A lone histidine, perched in a loop between helices, marks the site on this DnaJ domain-containing protein from an unclassified Endozoicomonas. Around it, the helices present aromatic, aliphatic and charged side chains to the binder, a nanobody.

Target: MTHIAQLLERYNRLLIDPNLSDFKIQGIPGRDEFRKKYKKLVLRIHPDKAGKDKEELFKTIFPICEELMEKL

Starting nanobody: QVQLQESGGGLVQAGGSLRLSCAASGNFFRPPETGWYRQAPGKERELVAGILRSGVTIYADSVKGRFTISRDNAKNTVYLQMNSLKPEDTAVYYCAVRLLVSGRPPRLLRYWGQGTQVTVSS

In silico complex, binder last:
């Protein structure tokens, strides 16, 4: 399993909230496709936009998303 | 220790433009997440625009299409271009840097500037 595939598996696994299930990704996305989805996800979970109850998800998923932005 | 210096605030007529600058002191291994926030009297501070380490930008709905955040990594400076200003944009504007420090659990550290006043007259 490639490093990108491992990152996406961890990314998907963190999206436990059913209201965020549309952000899960099958396969390997293009960089622009991921960027658009990531931008929308940040608006939903950033603690200064969405409040503190998403802060733990933000802290854990953010480094994975940033690395995906670098590798894709 | 991170120090932030905002500049570019002032008084402007409705419809006008201002460009805010946030110069960060310190050695950053990678560009940090940086955001512009604003606070009008009696209101909570709100995120206006942010730029992530990757360069992904986010905007509050109230400023989307009018404000643009950008970053110059060589100068450790983040900008907010504010166009089509309205009286409701009147606030103190703060720049902030957010650092995610690895650990169990990871920690979010946030450093604030002192703010710059933006006043939009009708």
């Amino acid at each position: 399993m490639t490093h990108i595939a491992q990152l996406l598996e961890r990314y998907n696994r963190l999206l436990i909230d059913p209201n965020l299930s549309d952000f899960k990704i099958q396969g390997i996305p293009g960089r622009d496709e991921f960027r658009k989805k990531y931008k929308k996800l940040v608006l939903r979970i950033h603690p200064d936009k969405a409040g503190k109850d998403k802060e733990e998800l933000f802290k854990t998923i953010f480094p994975i998303c940033e690395e995906l932005m670098e590798k894709l | 220790q991170v120090q932030l210096q905002e500049s570019g605030g002032g008084l402007v007529q409705a419809g006008g433009s201002l460009r805010l600058s946030c110069a960060a002191s310190g050695n950053f291994f990678r560009p940090p997440e940086t955001g512009w926030y604003r606070q009008a009297p009696g209101k909570e501070r709100e995120l206006v625009a942010g730029i992530l380490r990757s360069g992904v930008t986010i905007y509050a709905d109230s400023v989307k299409g009018r404000f643009t955040i950008s970053r110059d990594n060589a100068k450790n400076t983040v900008y907010l271009q504010m166009n089509s200003l309205k009286p409701e944009d009147t606030a103190v504007y703060y720049c902030a840097v957010r650092l995610l420090v690895s650990g169990r659990p990871p920690r979010l550290l946030r450093y604030w500037g002192q703010g710059t006043q933006v006043t939009v007259s009708s």

Every structure and every change in binding here is computed, not measured. Numbering runs sequentially along each chain, not by an antibody scheme, and all substitutions are in the nanobody.

## Round 1: CDR2 and CDR3

Ser54→Asp + Pro106→Val is predicted to bind much more loosely, with no reliable pose. In the starting design, Ser54 hydrogen-bonds to target Glu66 and rests against Met69, while the backbone of Pro106 bonds to target Lys59. An aspartate beside Glu66 plausibly brings charge repulsion.

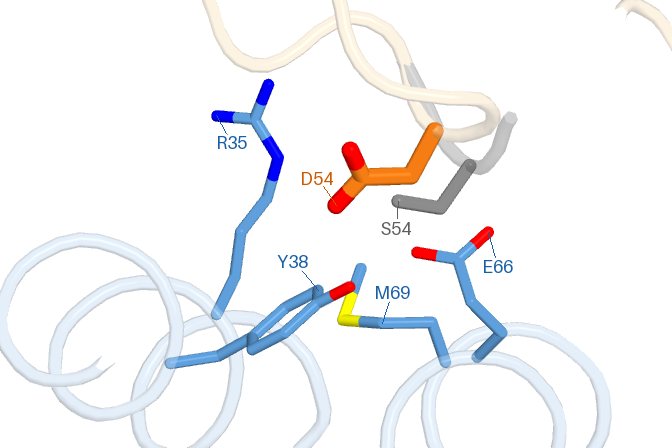
Ser54→Asp near target Glu66 and Met69, with the old side chain gray, the new one orange and target residues blue. Each close-up shows one of several predicted models, with close polar atoms joined by dashes; the discussion ignores those that don't recur across predictions.

## Round 2: An amide and a thioether

What Ser54→Asn + Leu108→Met does to predicted binding is weaken it. Asparagine is neutral but larger than serine, and flexible methionine replaces a leucine lying against target Phe58 and Lys59. With no dependable pose, either could be responsible.

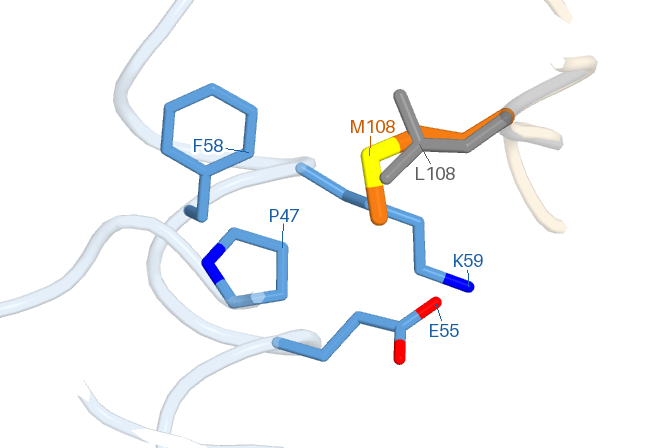
Leu108→Met, overlaid on the earlier pose, beside target Phe58 and Lys59.

## Round 3: CDR1 and CDR3

The model reports impaired binding for Arg30→Asp + Pro106→Tyr, and the pose is uncertain. An acid replaces the arginine paired with target Glu70, and losing proline may loosen CDR3 where it meets target Lys59.

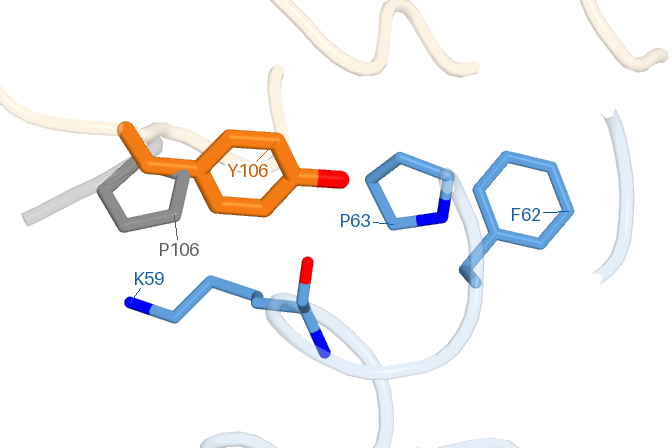
Pro106→Tyr, overlaid on the earlier pose, near target Lys59, Phe62 and Pro63.

## Round 4: Around the target loop

With Glu33→Thr + Arg98→His + Pro106→Tyr, the nanobody is expected to bind far more loosely. Glu33 starts out hydrogen-bonded to target His46, and Arg98 salt-bridged to target Asp48. All three substitutions alter contact residues, and no convincing pose emerges to separate their effects.

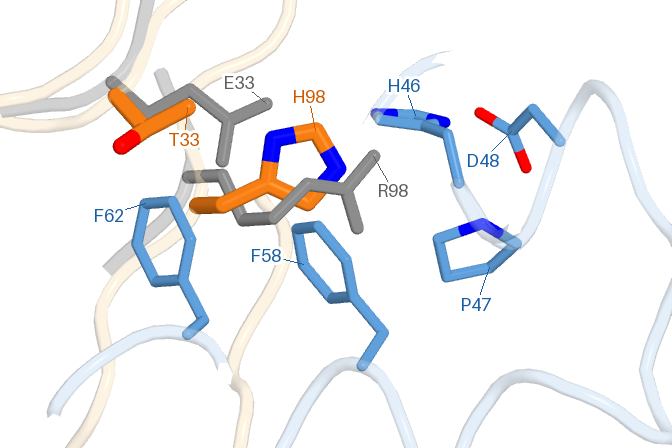
Arg98→His and Glu33→Thr by target His46, Asp48 and Phe58.

## Round 5: Two arginines

Arg53→Tyr + Arg98→Glu sharply weakens modelled binding. The arginines form salt bridges with target Glu66 and Asp48 respectively, which neither replacement can do. The pose is unresolved, so this does not show that either bridge is essential.

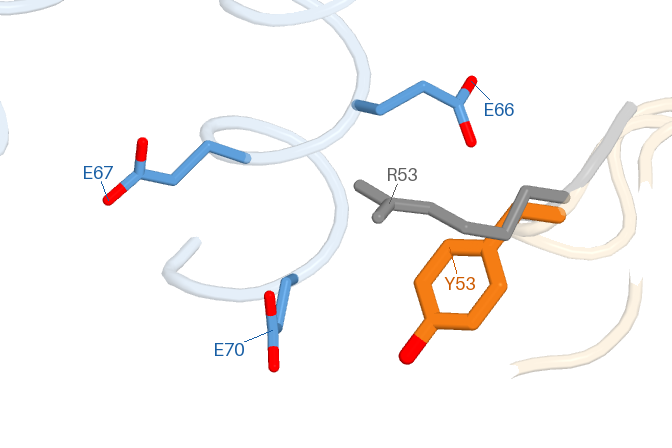
Arg53→Tyr near target Glu66, Glu67 and Glu70.

## Round 6: Two serines

For Arg30→Ser + Tyr59→Ser, the prediction is essentially unaltered binding. Ser30 gives up the salt bridge to target Glu70. Tyr59 only brushes target Leu43 and Lys49, and Ser59 still brushes Leu43. Both positions look peripheral, and the starting sequence remains the working design.

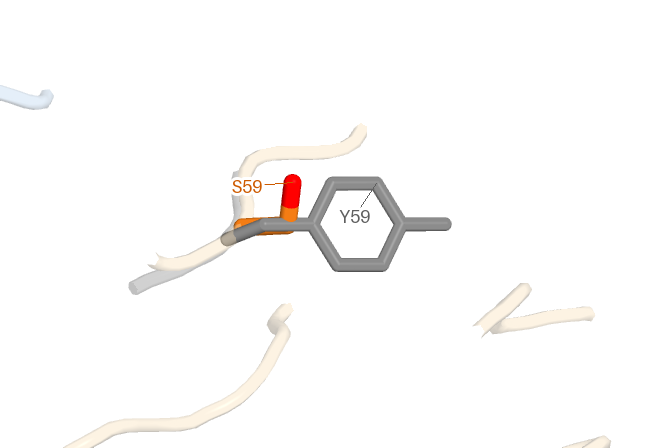
Tyr59→Ser, with no target residue near enough to draw.

## Round 7: CDR1 and CDR2

Glu33→Asp + Arg53→Ser + Ser54→Leu is computed to bind more loosely, without a trustworthy pose. The acid facing target His46 is shortened, and both side chains making polar contacts with target Glu66 are replaced. Leucine may also be too bulky for the place Ser54 occupies.

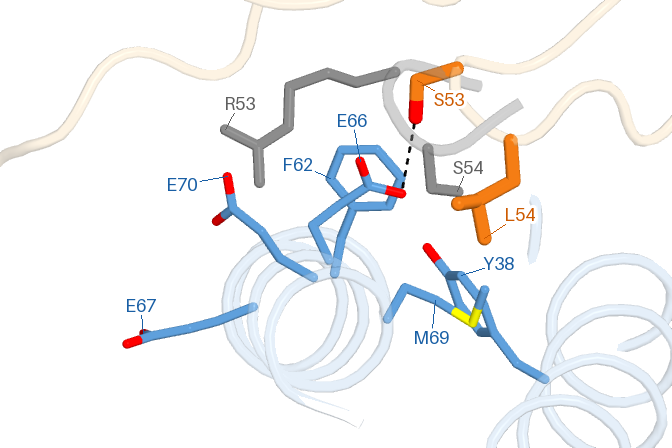
Ser54→Leu and Arg53→Ser near target Phe62, Glu66 and Met69.

## Round 8: Positions 33 and 107

What Glu33→Leu + Arg107→Ser does to predicted binding is strengthen it, and this becomes the working design. Leu33 trades a hydrogen bond to target His46 for packing against His46 and Phe58. Ser107 merely grazes target Lys59, where the arginine had no lasting contact.

Nearby, Pro32 gains contact with target Phe62, Leu47 with His46, and Leu108 with Pro47, while Arg30 and Arg53 lose their salt bridges. Covering these rings with nonpolar side chains appears to be worth more than those ion pairs.

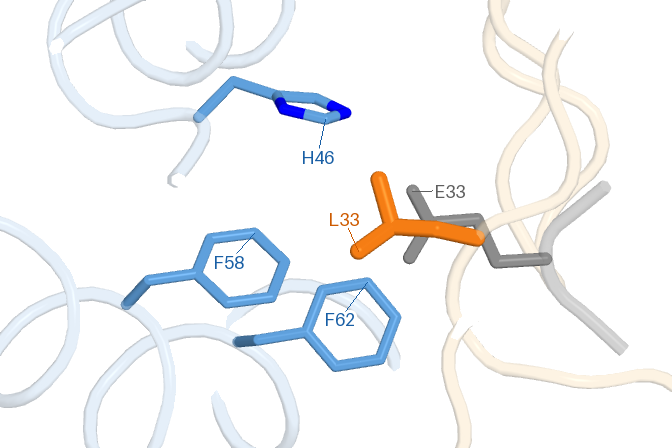
Glu33→Leu beside target His46, Phe58 and Phe62.

## Round 9: Two histidines

The model gives greatly impaired binding for Ser54→His + Leu108→His. His54 loses the hydrogen bonds to target Glu66, instead making a backbone bond to Arg35 and leaning on Met69 and Glu70. His108 keeps target Phe58 and Lys59 but lets go of Pro47 and Glu55, and the Pro106 backbone bond disappears. Both rings seem to fit less well than the side chains they replace.

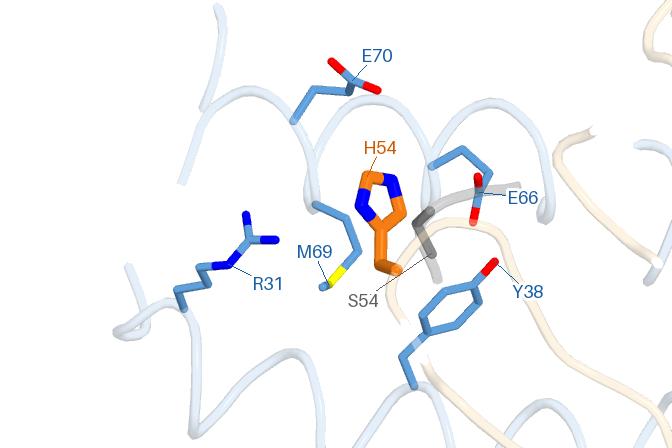
Ser54→His among target Tyr38, Glu66, Met69 and Glu70.

## Round 10: Larger nonpolar side chains

With Pro32→Phe + Val56→Ile, binding is predicted to be looser. Phe32 reaches target Phe58 as well as Phe62, and Ile56 adds Arg35 to the valine's contacts with Tyr38, Lys39 and Met69. But Leu33 loses target Phe58, Ile58 loses His46 and Leu108 loses Pro47, so the added bulk may displace its neighbors.

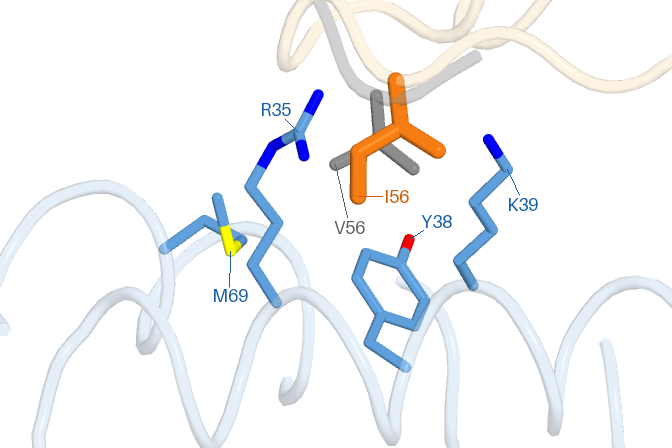
Val56→Ile against target Arg35, Tyr38, Lys39 and Met69.

## Round 11: Aromatics in CDR3

Leu100→Phe + Pro106→Tyr weakens computed binding severely and leaves no credible pose. Leu100 lies against target Lys59 and Pro63, and the Pro106 backbone bonds to that same lysine. Two large rings may crowd this stretch of helix.

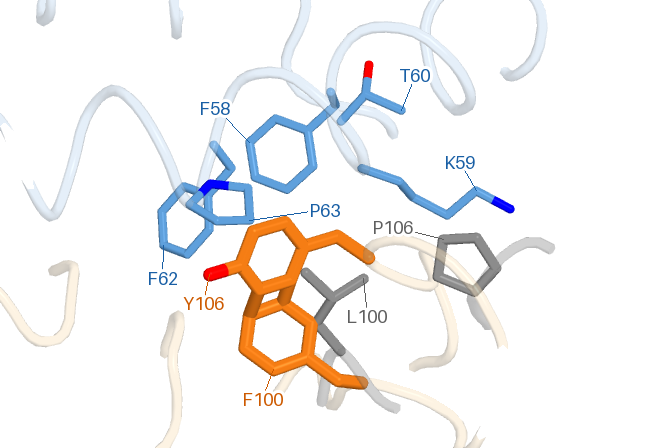
Pro106→Tyr and Leu100→Phe, overlaid on the earlier pose, near target Lys59, Phe62 and Pro63.

## Round 12: Positions 32 and 58

The prediction for Pro32→Ile + Ile58→Tyr is impaired binding, in a different pose. The two positions roughly swap partners: residue 32 moves from target Phe62 to Val42 and His46, and residue 58 from Val42, Leu43 and His46 to Phe62 and Pro63. The original patch may not accommodate a tyrosine, though the pair cannot be separated.

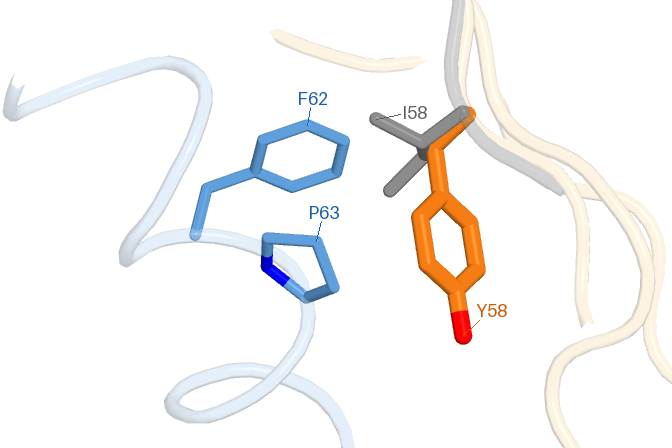
Ile58→Tyr near target Phe62 and Pro63, with the old binder overlaid on the new pose.

## Round 13: Basic residues in CDR3

Ser107→Arg + Arg110→Lys is expected to bind more tightly and becomes the working design. Lys110 preserves the salt bridge to target Asp48, the restored Arg107 only grazes Lys59, and Leu52 loses target Val42. These contacts do not explain the gain. The reversal does suggest that Leu33 mattered more than Ser107 in round 8.

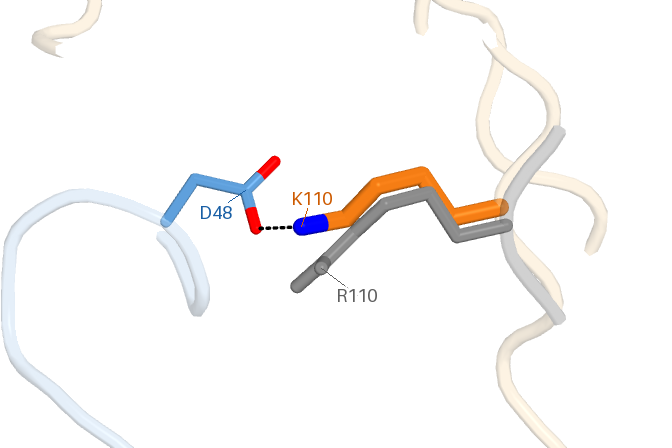
Arg110→Lys beside target Asp48.

## Round 14: Positions 32, 98 and 99

What Pro32→Val + Arg98→Glu + Leu99→Tyr does to modelled binding is strengthen it greatly, and all three are carried forward. Val32 covers target Phe58 as well as Phe62. Glu98 gives up contact with target Pro47 and the Asp48 salt bridge, and hydrogen-bonds to His46 despite sitting near Asp48's like charge. Position 99 has no stable target contact before or after.

Arg53 now rests on target Phe62 as Leu52 leaves it, while Leu33 loses Phe58 and Leu47 loses His46. Valine's packing and the new hydrogen bond are plausible contributors, but neither is isolated. Arg98→Glu also appears in round 5, so its value may depend on its surroundings.

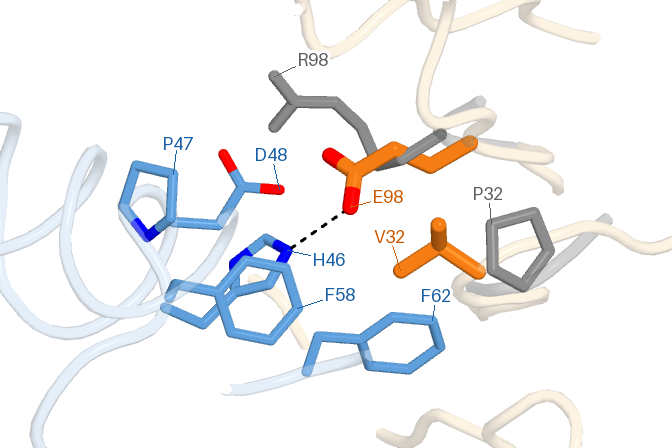
Arg98→Glu and Pro32→Val by target His46, Asp48, Phe58 and Phe62.

## Round 15: Neighbors in CDR1

The model returns much impaired binding for Val32→Leu + Leu33→Glu. Leu32 touches the same two target phenylalanines as valine. Glu33 hydrogen-bonds to target His46, which Leu33 had been only skimming, but Glu98 loses its own bond there and Leu108 loses Pro47. The two glutamates probably compete for one histidine and concentrate negative charge near Asp48.

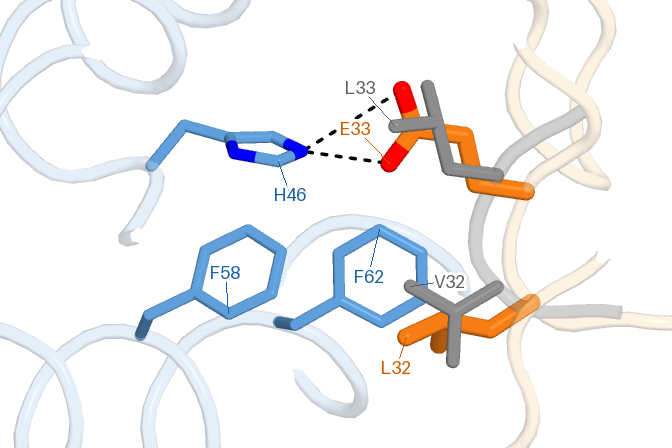
Val32→Leu and Leu33→Glu beside target His46, Phe58 and Phe62.

## Round 16: Valine, glycine and proline

With Arg53→Val + Pro106→Gly + Leu108→Pro, predicted binding is far looser. Val53 still touches target Phe62, and Gly106 keeps the backbone bond to Lys59. Pro108 holds target Pro47 and Phe58 but misses Glu55 and Lys59, while Val32 loses Phe58 and Leu47 loses Lys49. Thinner packing and altered CDR3 flexibility may both contribute.

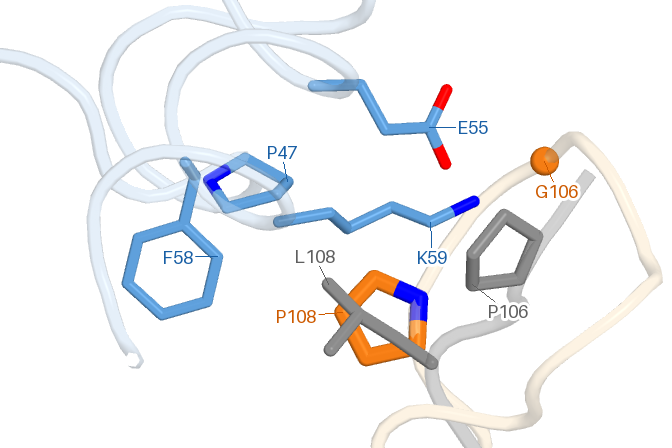
Leu108→Pro and Pro106→Gly near target Pro47, Glu55, Phe58 and Lys59.

## Round 17: Positions 32 and 53

Val32→Leu + Arg53→His weakens computed binding. Leu32 again retains target Phe58 and Phe62, but His53 gives up the arginine's packing on Phe62 and only brushes Glu66. That loss may matter, although leucine could also suit position 32 less well than valine.

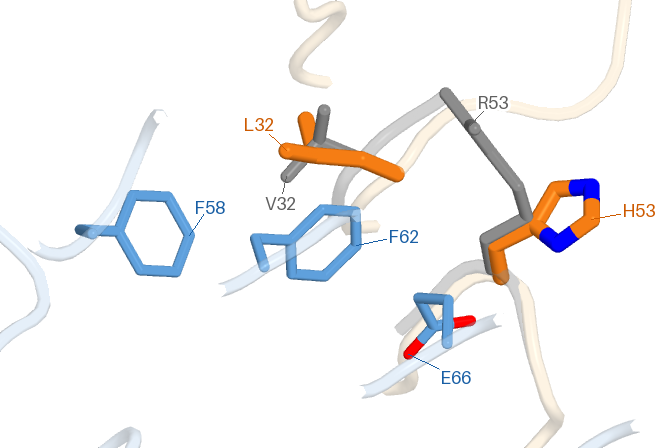
Val32→Leu and Arg53→His near target Phe58, Phe62 and Glu66.

## What the predictions favor

The best design is that of round 14, carrying Pro32→Val + Glu33→Leu + Arg98→Glu + Leu99→Tyr + Arg110→Lys. It is predicted to bind far better than the start, with a confidently modelled interface.

Final nanobody: QVQLQESGGGLVQAGGSLRLSCAASGNFFRPVLTGWYRQAPGKERELVAGILRSGVTIYADSVKGRFTISRDNAKNTVYLQMNSLKPEDTAVYYCAVEYLVSGRPPRLLKYWGQGTQVTVSS

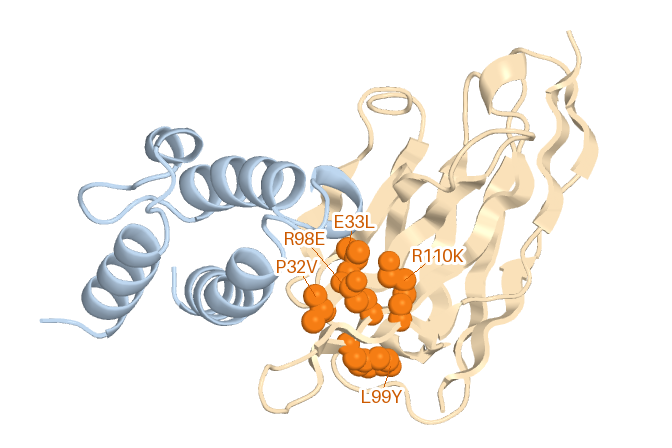
The final complex, target pale blue and nanobody pale orange, with side chains that differ from the start as orange spheres.

The predictions favor compact nonpolar cover for target Phe58 and Phe62, supplied by Val32 and Leu108 with help from the long side chain of Arg53. Leu52, Val56 and Ile58 cover the adjoining surface of target Tyr38, Lys39, Val42, Leu43 and Met69. Target Lys59 takes packing from Leu100 and Leu108 and a backbone bond from Pro106.

The polar contacts are specific. Target His46 is best served by a single acid, Glu98, with leucine at binder position 33. Target Asp48 pairs with Tyr37 and Lys110, and target Glu66 with the small hydroxyl of Ser54. The starting salt bridges from Arg30, Arg53 and Arg98 appear dispensable.

The changes to avoid are a second acid beside His46, aromatic bulk at binder positions 32, 58 or 100, and replacement of Ser54, Pro106 or Leu108. Each comes with weaker predicted binding, though always alongside other substitutions, so these cautions remain inferences.